# Shaping a minibinder for TlpA

The target is the thiol:disulfide interchange protein TlpA from Hyphomicrobiales.

Target sequence: MKISAAFSRRLATLMMATAGAGFLYAGGPSGKEARAADCAGAARVAEAVKDLAKGEVAAMNISKAPEKLPDYAFNDPDGKQVSLAAFRGKTVLLNVWATWCVPCRAEMPELDKLQGEFGSDKFQVVVVNIDTSRPERPKKFFEETGVKALTLYADPKANIFYELKQSGKALGLPVTMLLDPEGCQIGLMNGPAAWHSADAKALVTKAVEAAGR

Starting minibinder: SVEELLKELMEIIEDGDEYIEKEGEGEEADKLASLFARAFVSIILGVSEKSIKLMDKIIKILEKKKSPMAKEVLKKAKEQRKKVVEEYEKIKNQ

Computed backbone of the complex, before any changes:
Amino acid sequence: MKISAAFSRRLATLMMATAGAGFLYAGGPSGKEARAADCAGAARVAEAVKDLAKGEVAAMNISKAPEKLPDYAFNDPDGKQVSLAAFRGKTVLLNVWATWCVPCRAEMPELDKLQGEFGSDKFQVVVVNIDTSRPERPKKFFEETGVKALTLYADPKANIFYELKQSGKALGLPVTMLLDPEGCQIGLMNGPAAWHSADAKALVTKAVEAAGR
Amino acid sequence: SVEELLKELMEIIEDGDEYIEKEGEGEEADKLASLFARAFVSIILGVSEKSIKLMDKIIKILEKKKSPMAKEVLKKAKEQRKKVVEEYEKIKNQ
């Protein structure tokens, strides 16, 4: 896959520069104690991994009080609707991306390698494409770059992105979230990462091990 | 609404990215790509005078292009600028 270096640099720089800004008001009805009790396992996982959000994954914010995400809906490669509920039982690295997002394209081979090495009944990288008007482009990108381990999920209305923006979680693209087996948010990252780095692997390994207790 | 602005701008960016890929050349293509990304982020962070200025720069570049693809993107960008201004005026008057 050829990526325009000039387009890559401009988009990547801008997306990364804004990563830390918009999280100040996320306190709404999700603060009920019954919701917090649903994520006790995630709190244990978050504590276990808090010092591993470093180096290449330092931009991941580890939740101090994990909460269960909505069951965001999107399509599998055959166009069948699925949701986050389909991945219960697995630690999930959820990634939202678009083909026009240069840092998204840049990190996708790293996500593919991570899935190829760590994918199992206990862990899955879930990438959700949000291209709205050219749905053939993400498939072409996977073919051209040799992405083989990842499943291409899609939300052609981009609803998952707007829900994440509305809740203060998405500040741009890419946005990546680490979820425990019950769908509780362990971590949130705005911007790209080297997902096959030693730092990323250590984070994922520990998250999966801690969730297995 | 800001959500509607972002949805429409995303479609414009997709069309602009296609134009850049097929016909874009040199420094001006790089500049156009950067301006689209900056406009998108500016609206996410809050519609402002900066958002309007970024749209103006996009329009200025596209107005110089003769391509049918560039003309289609230009038409959409002009419509989007008007909506960005309308949204900014609502915010300023609150």

Every structure here is predicted, and every change in binding is a computational model's judgment rather than a measurement.

## Along the binder's first helix

The first variant makes the substitution Lys7→Glu in the binder's first helix, where the lysine lies against the target's Tyr162. It is predicted to bind far worse, so the starting design remains the running best. The model cannot place this variant with confidence, leaving no new contacts to inspect. Lysine's long hydrocarbon stem and positive tip may suit an aromatic ring better than a short, negative side chain does.

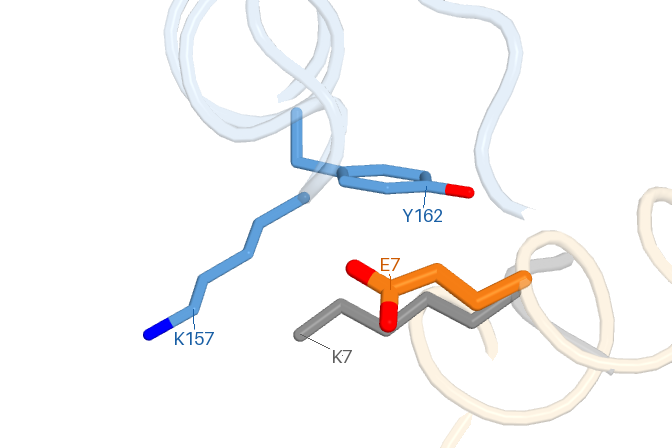
Lys7→Glu overlaid on the earlier pose, with the old side chain gray, the new one orange, and the target's Lys157 and Tyr162 blue. Dashes in these pictures mark polar contacts in a single prediction; a bond that most other predictions lack is treated as absent in the text.

Glu14→Leu changes a residue two turns along. The glutamate rests against the target's Trp100 and Asp131, despite sharing the latter's charge, and hydrogen-bonds to the backbone and side chains of Thr132 and Ser133. By the model, the variant is much less likely to bind, and no reliable pose emerges. Leucine removes the charge repulsion, but losing the hydrogen bonds to this loop probably costs far more.

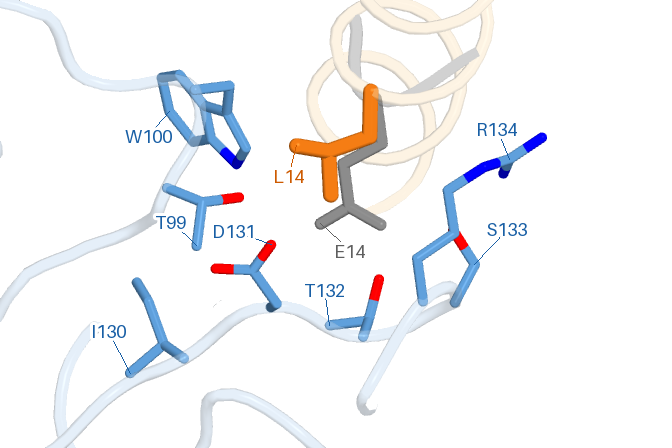
Leu replacing Glu14 in the earlier pose, beside the target's Trp100 and the loop from Ile130 to Arg134.

Next door, Asp15→Ile replaces a salt bridge partner of the target's Arg134. Predicted binding is about the same, and the aspartate stays. Isoleucine finds no lasting contact, and the binder's Glu18 also loses its bridge to the target's Arg137, which suggests that neither pairing is essential.

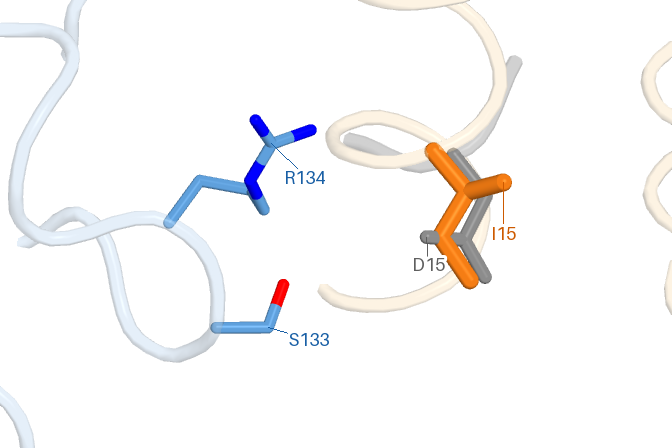
Asp15→Ile near the target's Ser133 and Arg134.

## The patch around the target's Leu171

On the binder's second helix, Ile44→Val trims a side chain nestled among the target's Phe161, Lys165 and Leu171. This substitution is predicted to stabilize the complex, and the variant becomes the running best. Valine keeps the same partners, while the binder's Leu45 now reaches Leu171 too. The smaller side chain may let the helix settle closer.

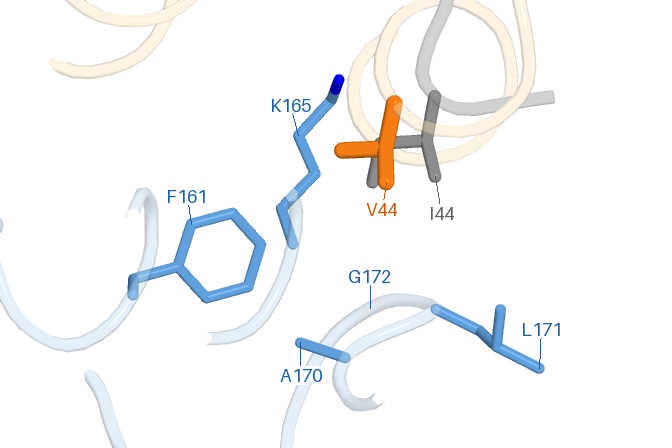
Ile44→Val among the target's Phe161, Lys165 and Leu171.

Leu45→His alters that neighbouring contact with Leu171. The variant is predicted to bind much worse than the running best and is dropped. Its position on the target is uncertain, but a polar ring is plausibly a poor replacement in a greasy contact between leucines.

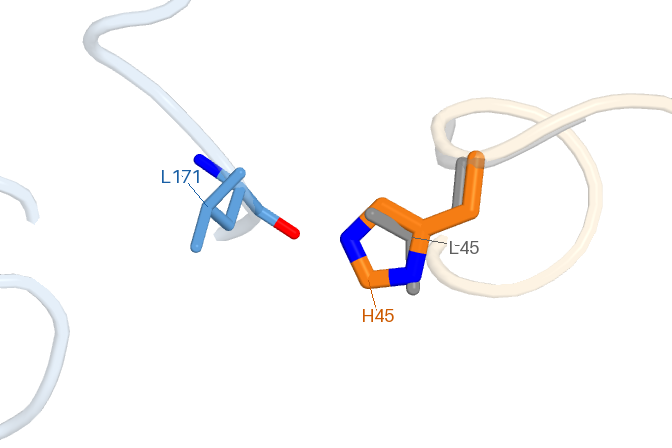
Leu45→His overlaid on the earlier pose, next to the target's Leu171.

## The target's Trp100 and nearby arginines

Back on the first helix, Met10→Tyr replaces a side chain that touches the target's Trp100, Ile130 and Ala158. The model predicts a strongly destabilized complex and offers no dependable arrangement for it. Flexible methionine can probably follow a surface that a broad, rigid tyrosine cannot, and it stays.

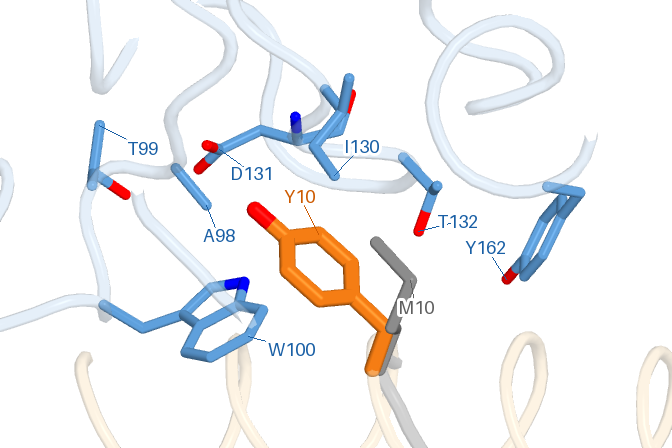
Met10→Tyr in the earlier pose, with the target's Trp100, Ile130 and Tyr162.

Glu18→Arg reverses the charge of a residue that leans on the target's Arg134 and forms a salt bridge with Arg137. Binding is predicted to be far worse, so the glutamate is retained. The binder adopts a different pose, in which Arg18 has no consistent partner. Repulsion from the target's arginines is a likely cause.

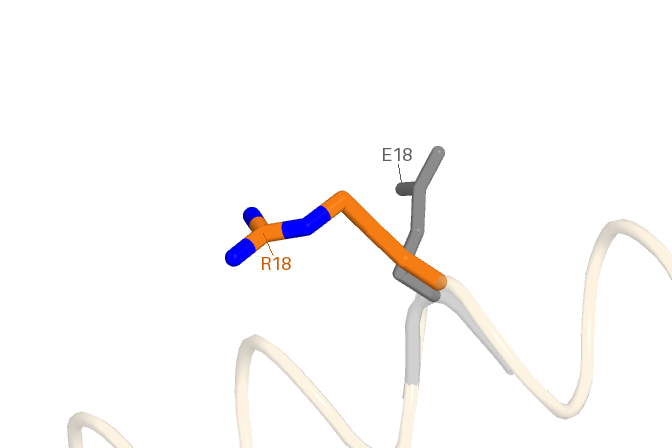
Glu18→Arg, with the old binder overlaid on the new pose and no target residue near enough to draw.

Glu21→Tyr changes another partner of Arg137, one that also sits near the target's negatively charged Glu144. The variant is about as likely to bind, by the model, and is not carried forward. Tyrosine only grazes the target's Arg137, Lys140 and Glu144. Giving up an attraction and a repulsion together may roughly cancel out.

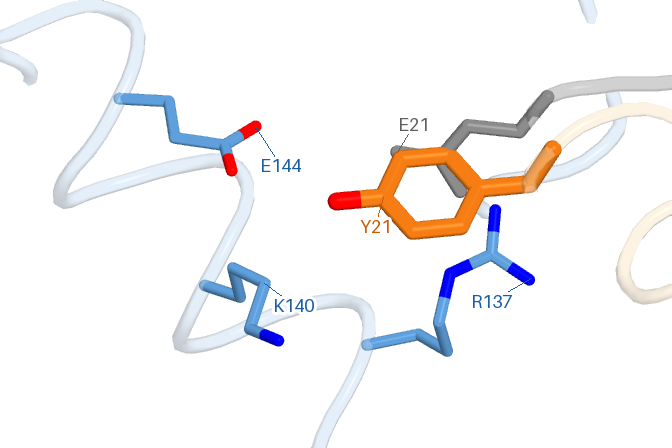
Glu21→Tyr facing the target's Arg137, Lys140 and Glu144.

## Across both binding helices

The next variant combines Glu14→Lys with Phe40→Val. Glu14 hydrogen-bonds to the target's Thr132 and Ser133, while Phe40 sits against its Trp100 and Phe161. Together they are predicted to destabilize the complex greatly, and neither is kept. There is no trustworthy pose. Lysine cannot accept hydrogen bonds as glutamate does, and valine covers less surface than phenylalanine, but this variant cannot separate their effects.

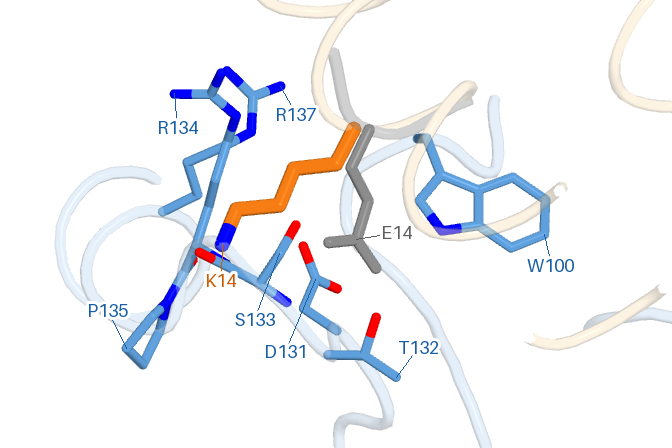
Glu14→Lys in the earlier pose, near the target's Trp100, Asp131, Thr132, Ser133 and Arg134.

Val41→Tyr and Val44→Tyr also arrive together. Val41 just brushes the target's Leu171 and Gly172, and Val44 fits against Phe161, Lys165 and Leu171. This variant is far less likely to bind, by the model, and is set aside. It cannot be placed reliably. Two large rings may crowd the helix off the target, though either alone could be responsible.

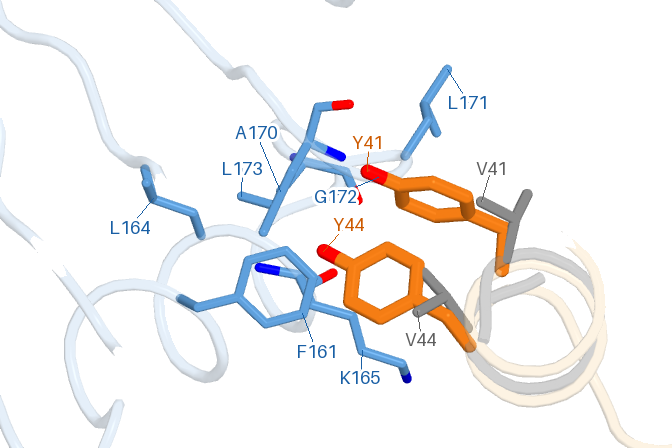
Val41→Tyr and Val44→Tyr in the earlier pose, by the target's Phe161, Lys165, Leu171 and Gly172.

Glu14→Gln returns to the residue bonded to the target's Thr132 and Ser133, keeping its shape while removing its charge. The variant is predicted to bind far worse, again without a settled pose, so Glu14 stays. Taken with leucine and lysine, this suggests that the loop needs the carboxylate itself, whose oxygens can both accept hydrogen bonds from backbone amides and hydroxyls.

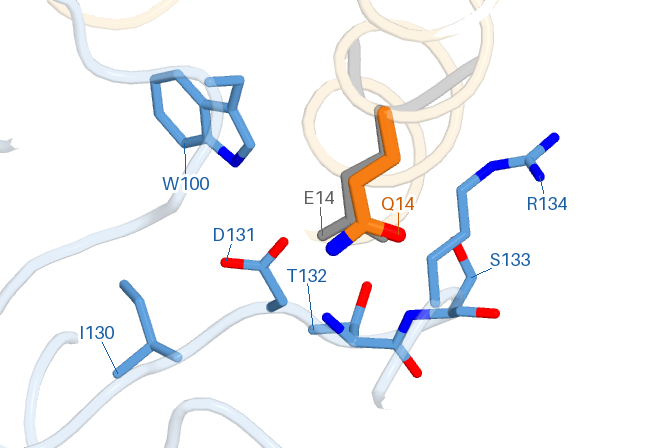
Glu14→Gln in the earlier pose, beside the target's Trp100, Asp131, Thr132 and Ser133.

## The binder's N-terminus

Val2→Ser changes a residue in only glancing contact with the target's Lys165. Predicted to bind better, this variant becomes the running best. Serine touches Lys165 just as lightly, so the contacts do not explain the gain.

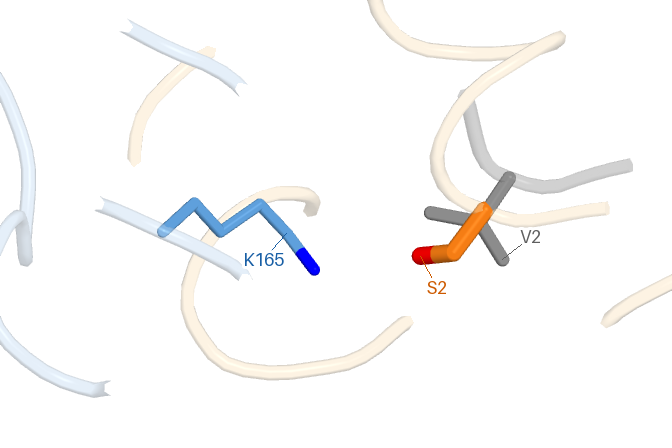
Val2→Ser near the target's Lys165.

## The target's loops at Cys101, Leu173 and Arg134

Ala37→His enlarges a second-helix residue that has no regular contact with the target. The substitution is predicted to stabilize the complex and joins the running best. Histidine reaches the target's Cys101 and Pro103, and the binder's Phe40 gains contact with Leu173, although Glu18 loses its bridge to Arg137. Filling unused space at the interface probably accounts for the benefit.

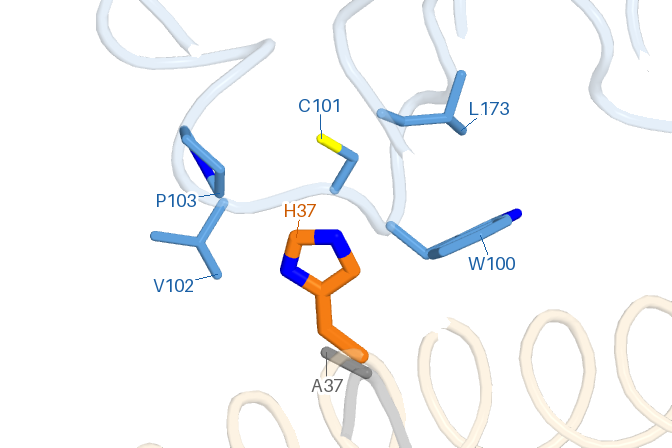
Ala37→His beside the target's Trp100, Cys101, Pro103 and Leu173.

Ile13→Ala and Val41→Asn are tried as a pair. Ile13 lies on the target's Trp100, while Val41 skims Leu171 and Gly172. The model finds this variant more likely to bind, and both substitutions are carried forward. Ala13 still touches Trp100, and Asn41 meets Gly172 and hydrogen-bonds to the backbone of Leu173. Elsewhere, the binder's Glu14 gains a hydrogen bond to the backbone of Arg134, and Val44 reaches Gly172. The new bonds may reflect a closer fit, but neither substitution can take the credit alone.

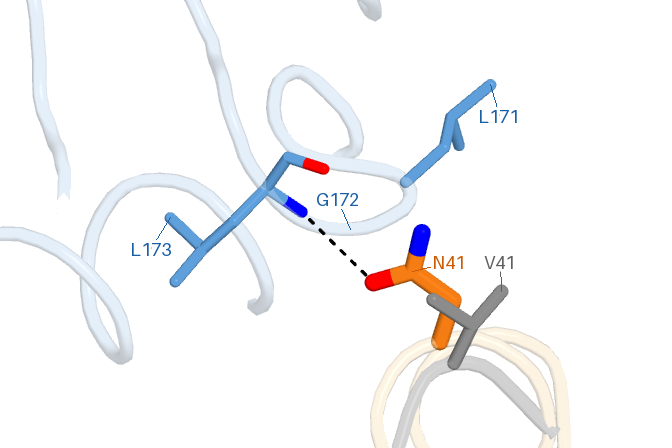
Val41→Asn against the target's Leu171, Gly172 and Leu173.

Asp15→Gln puts a neutral amide in place of the acid paired with the target's Arg134. Predicted binding hardly changes, and the running best stands. Glutamine makes only faint contact with Arg134, and Glu14 loses its bond to that residue's backbone. As with isoleucine, the salt bridge at this position appears dispensable.

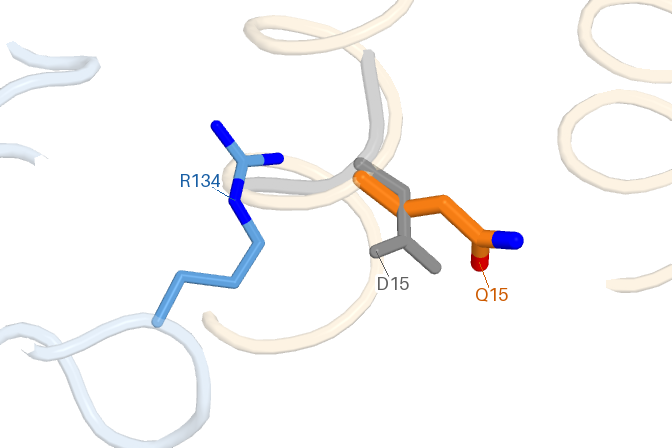
Asp15→Gln next to the target's Arg134.

## The whole interface

The best design overall carries Val2→Ser, Ile13→Ala, Ala37→His, Val41→Asn and Ile44→Val. It is predicted to bind far better than the start, with a confidently modelled interface.

Final minibinder: SSEELLKELMEIAEDGDEYIEKEGEGEEADKLASLFHRAFNSIVLGVSEKSIKLMDKIIKILEKKKSPMAKEVLKKAKEQRKKVVEEYEKIKNQ

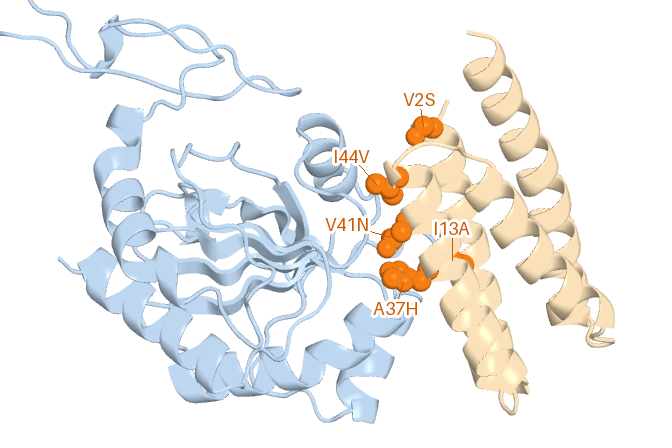
The final complex, with the target pale blue, the binder pale orange and the side chains that differ from the start as orange spheres.

On the binder's first helix, the predictions favor glutamate at position 14 to bond with the target's Thr132–Arg134 loop, flexible methionine at 10 against Trp100, and lysine at 7 along Tyr162. Acidic residues face the target's arginines, though positions 15 and 21 each tolerate losing their charge.

On the second helix, they favor compact valine at 44 and hydrophobic leucine at 45 against the target's Leu171, with histidine at 37 reaching Cys101 and Pro103. The binder's aromatic Phe40, small Ala13 and hydrogen-bonding Asn41 belong to the favored arrangement, although none is tested alone.

The predictions argue against removing the carboxylate at 14, reversing the charge at 7 or 18, and placing histidine at 45 or bulky tyrosine at 10, or at 41 and 44 together.